Client: The target is glutamate mutase subunit S, from bacteria.

Target sequence: MQRKISDYNLITGVIGEDVHVTGIRIMEHALRSEGFTVHSLGIHNTQDEFVAAAVEHHADALIISSLCGHAELLMEGLRQKCDQAGIGHIHLCLGGQLVISEEPWIVTENRFKQLGVDRVNVPFILPKDAIALLIEDLKIRAESFDKKPTA

Starting binder sequence: NINLLKAKLEQKQALMREKVIVKMLEEIKEQEVKKELEDIFVEEISEDLELRKSEIDISILSEEERKEYDSTVKEFKEILEELKKMQQ

This is the structural model for those sequences.
């Protein structure tokens, strides 16, 4: 049985001291328009604040934005904190301007995946495309980890 | 100098992001939401412009580097003016 989009709880926010909020606000609007339940943290969030919100709201995913170019330091250790809080299987989605170099995207993507990020969105991804990927990811995860009773 | 090169890359990435965000804002049909987000974005661009001016010592730039810097600042100002027109 497939969950309704409105039954998914998403935590959105900007990690670190980055003050750029417009991109995540546009994403939040698009997510809500698709029917998701969105719990917005705004800017200036620590890893602990993301984890606490995820536990409080029984989140299915963290939708994290970073525009400061050193997202690797900000994301280091987050998966382990999720593990310690009992939400180690939570979907971690990261987007924005993650690096300032001109390295191939696959190098950047692999670096964040090694840190435990499940979805690394390309820069300038359109909200509709990011949401399509998120929906696909959540469906696959539900099939892999969840043995829900069928009536 | 490596710090100056990094600042140039950051300015180019920020300019591209801002242009894409303008296009995304144009797609929002709910006018009250659109205006709220445009107001926030105008503030962000204004602060980014002032921060970039303060982070670069333009007195040490070569003639070519100064020309590129001036061109980038002009593009940010043009985006800001476009957003202000959209709000009217």
């Amino acid at each position: 049985m497939q969950r309704k989009i409105s039954d998914y709880n998403l935590i959105t926010g900007v990690i670190g001291e980055d003050v750029h909020v417009t991109g995540i606000r546009i994403m939040e609007h698009a997510l809500r328009s698709e029917g998701f339940t969105v719990h917005s943290l705004g800017i200036h969030n620590t890893q602990d604040e993301f984890v606490a919100a995820a536990v409080e709201h029984h989140a299915d995913a963290l939708i994290i934005s970073s525009l400061c170019g050193h997202a690797e330091l900000l994301m280091e250790g987050l998966r382990q904190k999720c593990d310690q809080a009992g939400i180690g299987h939570i979907h971690l989605c990261l987007g924005g301007q993650l690096v300032i170099s001109e390295e191939p995207w696959i190098v950047t993507e692999n670096r964040f995946k090694q840190l435990g990020v499940d979805r690394v969105n390309v820069p300038f991804i359109l909200p509709k495309d990011a949401i399509a990927l998120l929906i696909e990811d959540l469906k696959i995860r539900a099939e892999s980890f969840d043995k829900k009773p069928t009536a | 100098n490596i710090n100056l090169l990094k600042a140039k890359l950051e300015q180019k990435q920020a300019l591209m992001r801002e242009k894409v965000i303008v296009k995304m804002l144009e797609e929002i049909k709910e006018q009250e939401v659109k205006k709220e987000l445009e107001d926030i974005f105008v503030e962000e661009i204004s602060e980014d412009l002032e921060l970039r001016k303060s982070e670069i010592d333009i007195s040490i730039l070569s003639e070519e580097e100064r020309k590129e810097y001036d061109s980038t600042v002009k593009e940010f100002k043009e985006i800001l003016e476009e957003l202000k027109k959209m709000q009217q």

All structures here, and all effects on binding, come from a structure prediction model and the scoring of its interfaces, not from measurement.

The starting binder is the first template. In it, the binder's Met24 packs against target residues Ile26, Leu126 and Pro127, and the binder's Glu30 hydrogen-bonds to target His29. What is the expected binding outcome of p.Met24Tyr + p.Glu30Ile?

Consultant: Probably diminished binding, so the template stays as it is. Tyr24 keeps target Ile26 and Pro127 but gives up Leu126, while Ile30 finds no steady partner. Nearby, the binder's Ile21 gains target Thr22 and its Leu37 loses Ile26. One likely factor is that isoleucine, having no polar group, cannot replace the bond to His29. The two substitutions come together, so neither can be blamed alone.

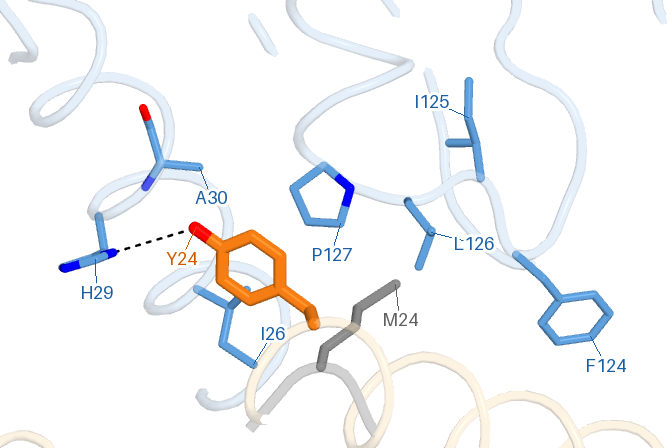
Close-up of p.Met24Tyr, with the old side chain in gray, the new one in orange and target residues Ile26, His29, Ala30, Phe124, Ile125, Leu126 and Pro127 in blue. Dashes in these pictures mark polar contacts in a single prediction; the discussion ignores those that don't recur across predictions.

Client: Now p.Leu37Phe + p.Glu44Ile. In the template, the binder's Leu37 sits in a loop against target Arg25 and Ile26. Its Glu44, on the second helix, contacts target His20 and Thr22 and hydrogen-bonds to Thr22 and to the backbone of Val21 and Thr22. Claim: this variant and the template bind the target about equally. True or false?

Consultant: False; the variant is predicted to bind much worse, and the template is kept. The model no longer places the binder with confidence, so there are no new contacts to read. A plausible reason is that isoleucine cannot make the hydrogen bonds that Glu44 makes. What Phe37 contributes cannot be separated out.

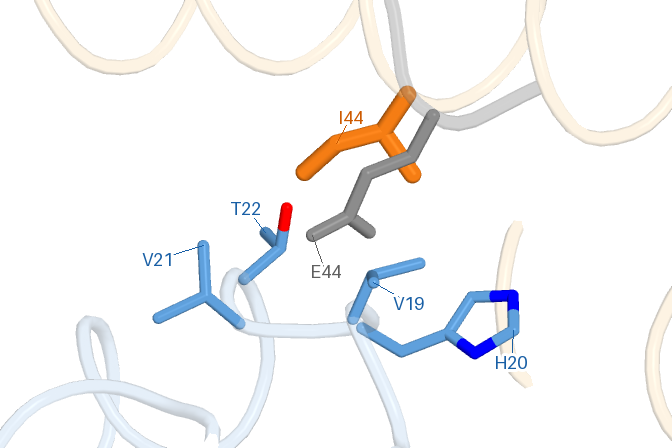
Close-up of p.Glu44Ile, the variant laid onto the earlier design's pose, with target residues Val19, His20, Val21 and Thr22.

Client: The binder's Lys23 is on the first helix and has no steady contact with the target. True or false: p.Lys23Glu would cost the binder some of its binding to the target.

Consultant: False; binding is predicted to be retained at about the same level. That is no advance, so the template is unchanged. Glu23 makes no steady contact either. Reversing a charge probably matters little here because the side chain has no partner on the target.

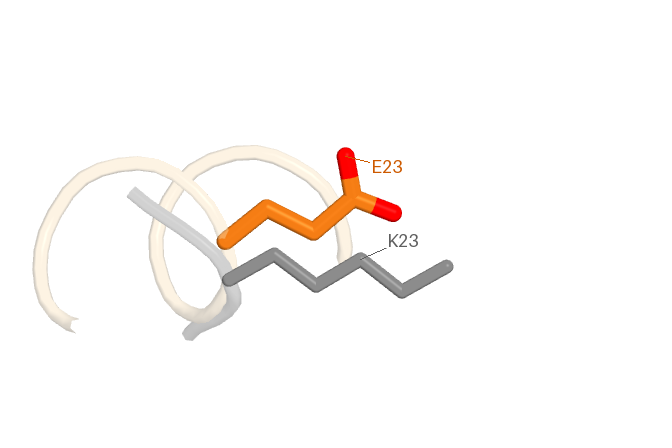
Close-up of p.Lys23Glu, with no target residue close enough to be drawn.

Client: The next candidate is p.Met16Lys + p.Ser46Lys. The binder's Met16 rests on target Phe124; its Ser46, on the second helix, touches nothing steadily. Suppose both substitutions were present. Would this binder become a poorer binder of the target?

Consultant: No, a better one, by prediction, and this pair becomes the new template. Lys16 still lies against Phe124, which the carbon chain of a lysine can do, and Lys46 has no steady contact. The listed contacts are therefore the same as before and do not explain the gain. Nor can it be assigned to one lysine or the other.

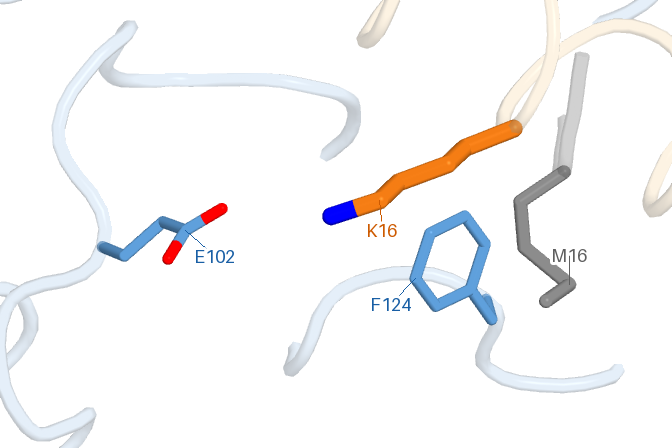
Close-up of p.Met16Lys, with target residues Glu102 and Phe124.

Client: With both lysines in the template, consider p.Leu9Met + p.Leu25Val. Both leucines are on the binder's first helix, Leu9 against target Ile100 and Leu25 against target Ile26. Tell me whether this variant gains or loses affinity for the target.

Consultant: It is predicted to lose affinity, and heavily; the template stands. No trustworthy placement of the binder remains, so the fate of each contact is unknown. Valine is smaller than leucine and may fill the space beside Ile26 less well. That is only an inference, since Met9 changes at the same time.

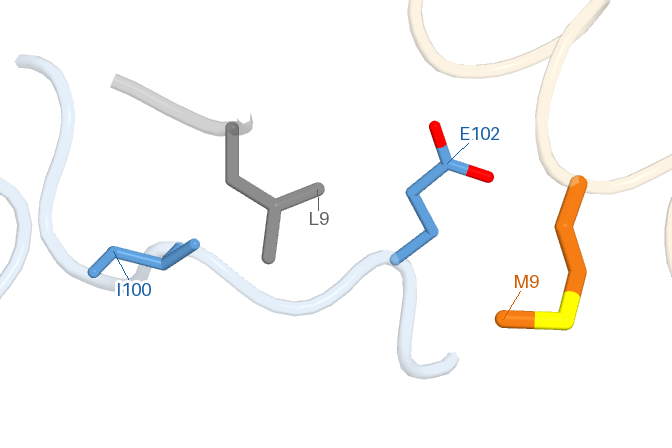
Close-up of p.Leu9Met, the variant laid onto the earlier design's pose, with target residues Ile100 and Glu102.

Client: The binder's Arg17 now packs against target His20 and Leu67, and its loop residue Val33 packs against target His29. What is the expected binding outcome of p.Arg17Asp + p.Val33Ile?

Consultant: Probably greatly diminished binding, so neither substitution is carried forward. The predicted pose is too uncertain to show what Asp17 or Ile33 would touch. Aspartate is much shorter than arginine and probably cannot cover the same surface. The pair leaves open how much Ile33 adds to the loss.

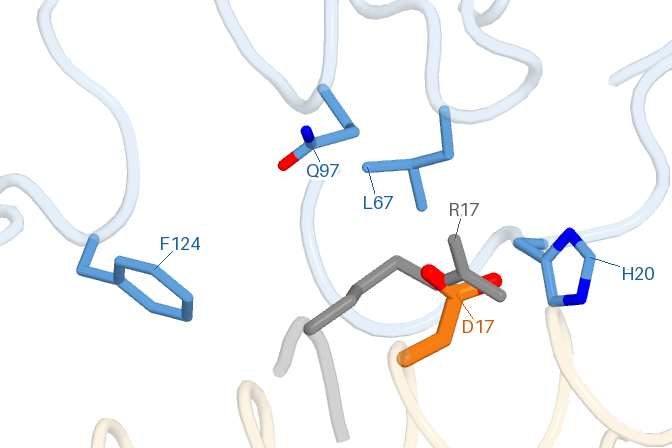
Close-up of p.Arg17Asp, with target residues His20, Leu67, Gln97 and Phe124.

Client: Take the same arginine alone, still packed against target His20 and Leu67. Claim: the p.Arg17Tyr variant and the template bind the target about equally. True or false?

Consultant: True, about equally, as far as the model can tell, and the template keeps its arginine. Tyr17 holds on to both His20 and Leu67, and its side chain adds a hydrogen bond to the backbone of target Gly23. Elsewhere the binder's Ile21 gains target Ile26, while its Asp48 loses His20. A large aromatic side chain can apparently cover this surface as well as arginine does.

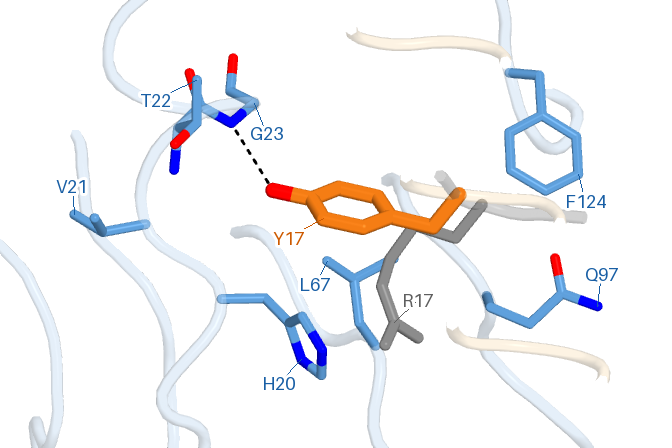
Close-up of p.Arg17Tyr, with target residues His20, Val21, Thr22, Gly23, Leu67, Gln97 and Phe124.

Client: At the start of the binder's second helix, Ile40 makes only slight contact with target Val21 and Thr22. True or false: p.Ile40Asn would cost the binder some of its binding to the target.

Consultant: False; it is predicted to gain binding, and Asn40 enters the template. Asn40 itself has no steady contact, but the whole binder shifts on the target. Its Lys35 now reaches target Ser33, Leu37 meets His29, and Glu38 forms a salt bridge with Arg32. In exchange, Glu30 and Val33 let go of His29. The benefit probably comes through the new pose, including that pairing of opposite charges, rather than from asparagine touching the target.

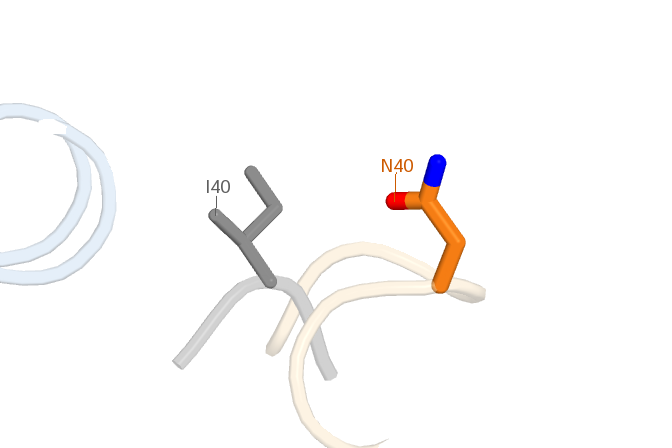
Close-up of p.Ile40Asn, the old binder laid onto the new pose, with no target residue close enough to be drawn.

Client: In this shifted pose, the binder's Leu51 packs against target His20 from the second helix. Suppose p.Leu51Ile were present. Would this binder become a poorer binder of the target?

Consultant: No, about as good as before, according to the prediction, and the template does not change. Ile51 stays against His20 and also reaches target Val19. Leucine and isoleucine are equally greasy and similar in size, which probably explains why the exchange is neutral.

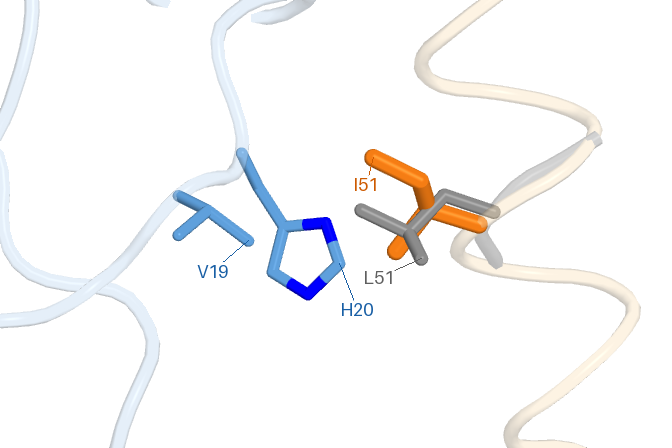
Close-up of p.Leu51Ile, with target residues Val19 and His20.

Client: Next, p.Glu27Asp + p.Glu36His. The binder's Glu27 lies against target Lys128, and its loop residue Glu36 only brushes target His29. Tell me whether this variant gains or loses affinity for the target.

Consultant: Neither; affinity is predicted to be essentially unchanged, and the template keeps both glutamates. Asp27 no longer reaches Lys128, as its shorter side chain might lead one to expect, and His36 brushes His29 just as Glu36 did. The contact with Lys128 seems to add little to the predicted binding.

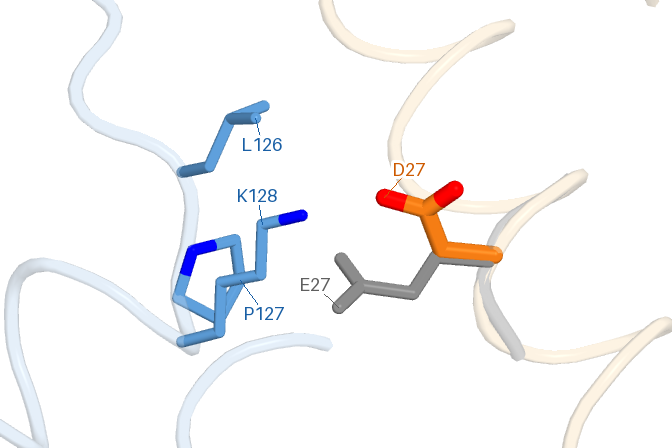
Close-up of p.Glu27Asp, with target residues Leu126, Pro127 and Lys128.

Client: Two binder residues away from the target come next: Ile2, near the start of the first helix, and Lys77, on the third. Neither has a steady contact. What is the expected binding outcome of p.Ile2Glu + p.Lys77Glu?

Consultant: Probably improved binding, and both glutamates join the template. Neither one makes a steady contact with the target, so the interface offers no explanation. An effect within the binder itself is possible, but nothing here shows it. The gain belongs to the pair and cannot be divided.

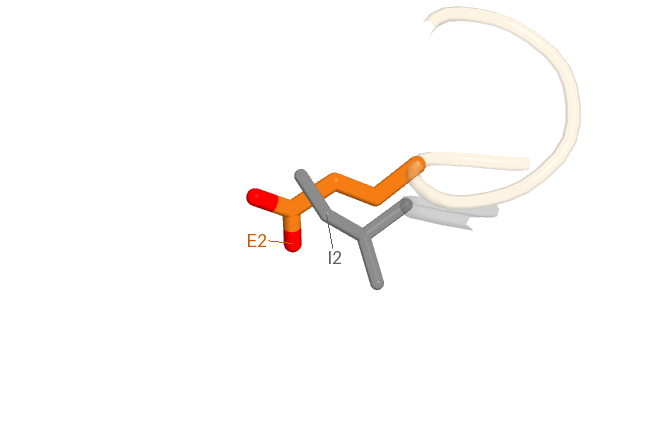
Close-up of p.Ile2Glu, with no target residue close enough to be drawn.

Client: Now the loop and the far part of the second helix. The binder's Glu38 forms the salt bridge with target Arg32, and its Glu55 hydrogen-bonds to target His20. Claim: the p.Glu38Gly + p.Glu55Lys variant and the template bind the target about equally. True or false?

Consultant: False; the variant is predicted to bind worse, so the template keeps both acids. Gly38 has no steady contact, Lys55 only grazes His20, and the binder's Lys35 also loses target Ser33. Glycine has no charged side chain to pair with Arg32, a likely part of the cost. How much is due to Lys55 remains open.

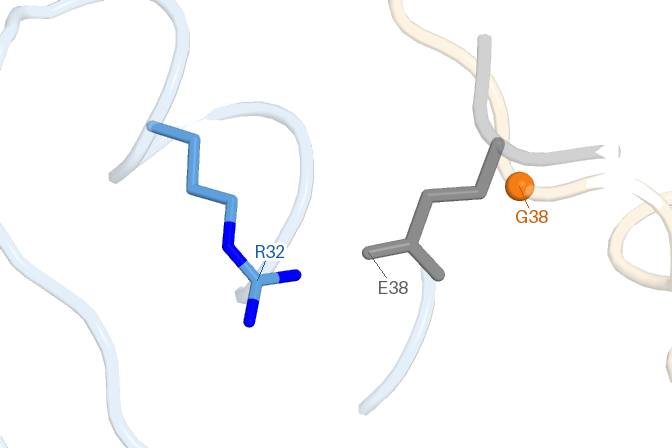
Close-up of p.Glu38Gly, with target residue Arg32.

Client: On the binder's second helix, Ile45 packs against target Thr22 and Leu51 against target His20. True or false: p.Ile45Leu + p.Leu51Tyr would cost the binder some of its binding to the target.

Consultant: True, binding is predicted to be lost, and by a wide margin; the template is retained. Leu45 keeps Thr22 and even adds target Arg25. Tyr51, however, has no steady contact, and the binder's Asp48 loses its hydrogen bond to His20. Tyrosine may simply be too large for the place beside His20, though the pairing prevents a firm verdict.

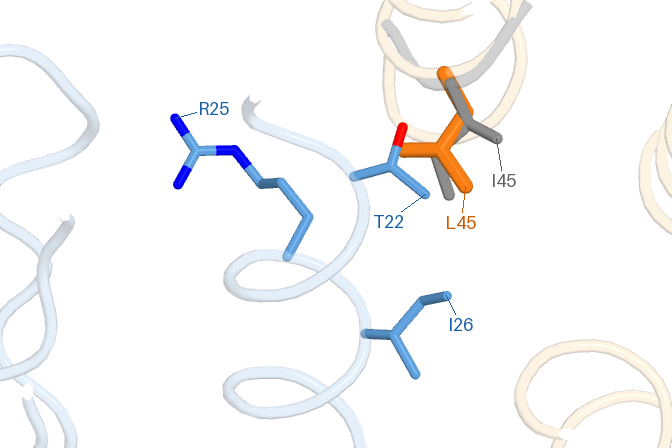
Close-up of p.Ile45Leu, with target residues Thr22, Arg25 and Ile26.

Client: The binder's Phe41, also on the second helix, packs against target Arg25 and Ile26. Suppose p.Phe41Gln were present. Would this binder become a poorer binder of the target?

Consultant: Yes, a much poorer one, by prediction, and Phe41 remains in the template. The model cannot settle on a pose, so no contacts can be given for Gln41. Glutamine is polar and lacks the aromatic ring, which probably makes it a weak substitute against Ile26. This is a lone substitution, so the predicted loss can be assigned to position 41.

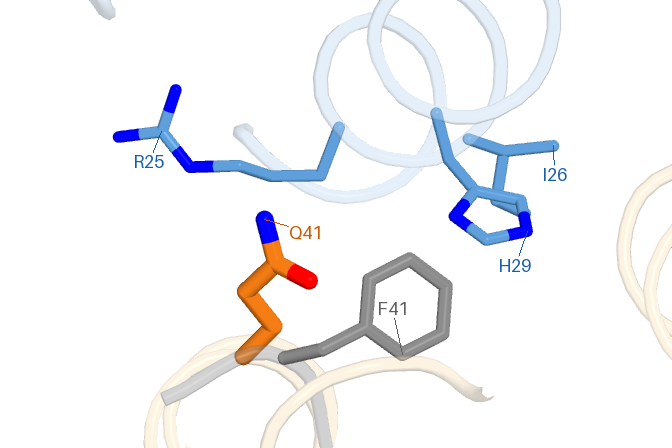
Close-up of p.Phe41Gln, with target residues Arg25, Ile26 and His29.

Client: In the current template, the binder's Arg17 hydrogen-bonds to target Gln97 and packs against target Phe124, while Leu51 is still against target His20. Tell me whether the p.Arg17Leu + p.Leu51Ile variant gains or loses affinity for the target.

Consultant: Neither; affinity is predicted to stay about the same, and the template is not replaced. Leu17 keeps Phe124 but gives up the bond to Gln97. Ile51 packs against His20 and target Val19. Greasy contact with Phe124 may be enough at position 17, with the hydrogen bond an extra.

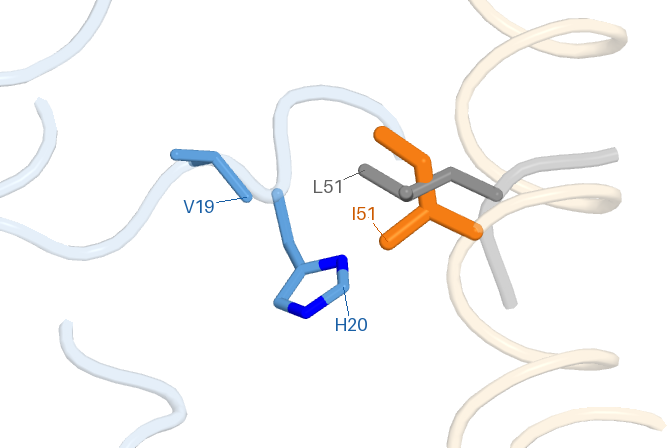
Close-up of p.Leu51Ile, with target residues Val19 and His20.

Client: Two of the binder's acids come next. Glu27 makes slight contact with target Leu126 and Lys128, and Glu44 now forms a salt bridge with target Arg25. What is the expected binding outcome of p.Glu27Lys + p.Glu44Ala?

Consultant: Probably severely diminished binding, so both glutamates stay in the template. There is no reliable pose from which to read new contacts. Alanine carries no charge to pair with Arg25, which is a likely contributor. Lys27 could also play a part, and the two are not tested apart.

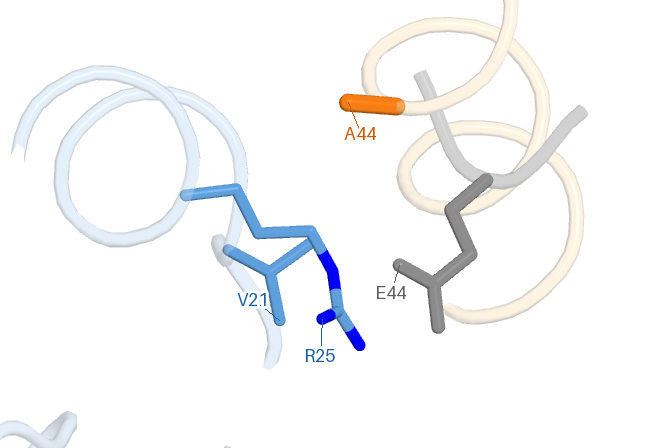
Close-up of p.Glu44Ala, with target residues Val21 and Arg25.

Client: Back on the first helix, the binder's Leu25 packs against target Ile26, and its Ile28 packs against target His29. Claim: the p.Leu25Phe + p.Ile28Ser variant and the template bind the target about equally. True or false?

Consultant: False; the variant is predicted to bind far worse, and the template holds. Once more the placement is too uncertain to give contacts for Phe25 or Ser28. Serine is small and polar, so it probably cannot replace isoleucine's greasy contact. Phe25 may be at fault as well.

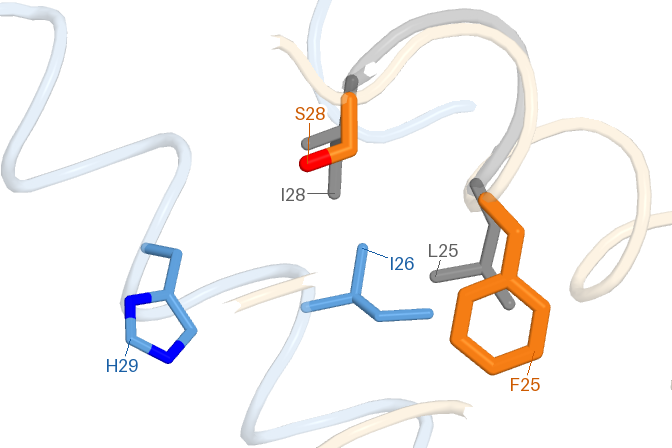
Close-up of p.Leu25Phe + p.Ile28Ser, with target residues Ile26 and His29.

Client: Consider p.Glu2Ile + p.Lys35Gln. The binder's Glu2 has no steady contact, while its loop residue Lys35 packs against target Ser33 and hydrogen-bonds to that residue's backbone. True or false: this variant would cost the binder some of its binding to the target.

Consultant: False; binding is predicted to be retained, without any gain, so the template goes on as it was. Ile2 has no steady contact. Gln35 loses the hydrogen bond but still packs against Ser33 and adds target His29. Glutamine is also long and polar, which may be why it serves about as well in the loop.

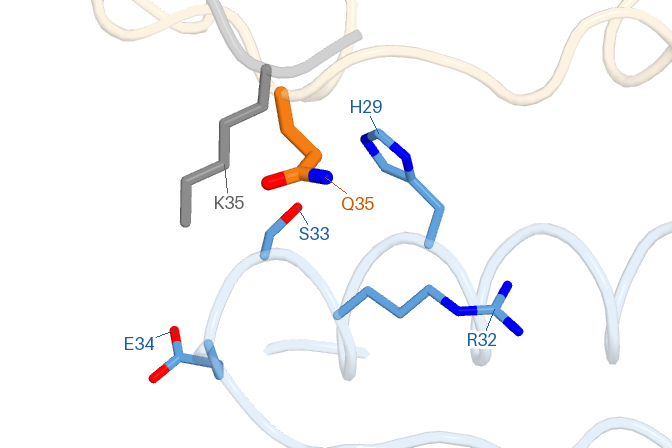
Close-up of p.Lys35Gln, with target residues His29, Arg32, Ser33 and Glu34.

Client: Position 24 again, this time alone. The binder's Met24 packs against target Ile26, Leu126 and Pro127. Suppose p.Met24Ile were present. Would this binder become a poorer binder of the target?

Consultant: No, about as good as before, by prediction, and the template keeps its methionine. Ile24 packs against the same three target residues. Both side chains are greasy, and that seems to be what this spot needs.

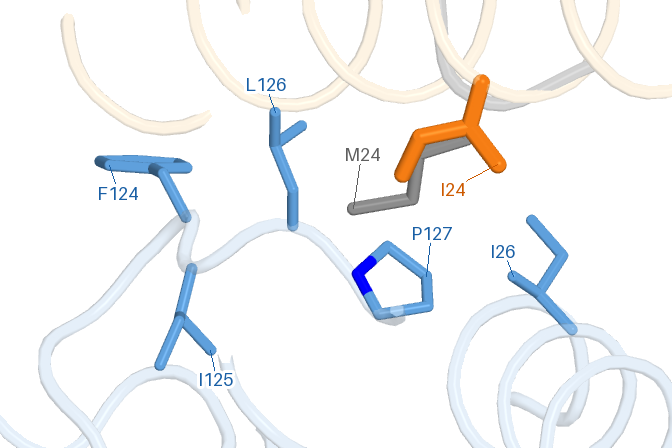
Close-up of p.Met24Ile, with target residues Ile26, Phe124, Ile125, Leu126 and Pro127.

Client: Which candidate is the overall best, then?

Consultant: The template as it now stands: the starting binder with p.Ile2Glu + p.Met16Lys + p.Ile40Asn + p.Ser46Lys + p.Lys77Glu. It is predicted to bind far better than the start, in a confidently modelled pose.

Final binder sequence: NENLLKAKLEQKQALKREKVIVKMLEEIKEQEVKKELEDNFVEEIKEDLELRKSEIDISILSEEERKEYDSTVKEFEEILEELKKMQQ

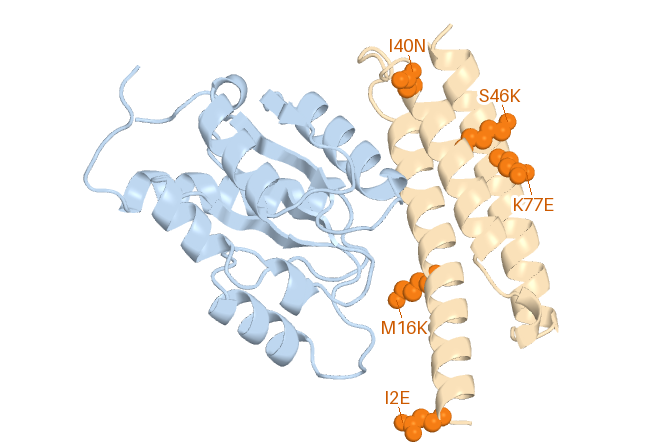
The whole final complex, target in pale blue and binder in pale orange, with the side chains that differ from the start as orange spheres.

Client: What does this target want from a binder?

Consultant: The predictions favor two binder helices with greasy side chains at the center and charged or polar ones around them. Phe41 is the clearest case: it packs against target Arg25 and Ile26, and glutamine alone in its place is predicted to be very costly. Position 24 wants a greasy side chain for Ile26, Leu126 and Pro127; methionine and isoleucine serve equally, while tyrosine appears only in a weaker pair. Leucine is the safe choice at 25, since valine and phenylalanine each appear in a pair that fares far worse. Isoleucine at 28 suits His29, with serine doubtful.

Client: And the polar positions?

Consultant: Keep an acid at 44, near target Thr22 and Arg25; isoleucine and alanine both fall in heavily losing pairs. Glu38 facing Arg32 and Glu55 facing His20 also look worth keeping, though they are only tested together. Asp48 bonds to His20 and Thr22 in the final pose but is never substituted itself.

Client: Where is there freedom?

Consultant: Position 17 accepts arginine, tyrosine or leucine, so reach and bulk seem to matter more than charge; aspartate is best avoided. Position 51 takes leucine or isoleucine, but tyrosine is a risk. Lys35 can probably become glutamine. Lysine at 16 still covers Phe124, and asparagine at 40 seems to help by shifting the pose. The gains that came with the pairs at 16 and 46, and at 2 and 77, are not explained by contacts, so they are weak grounds for a general rule.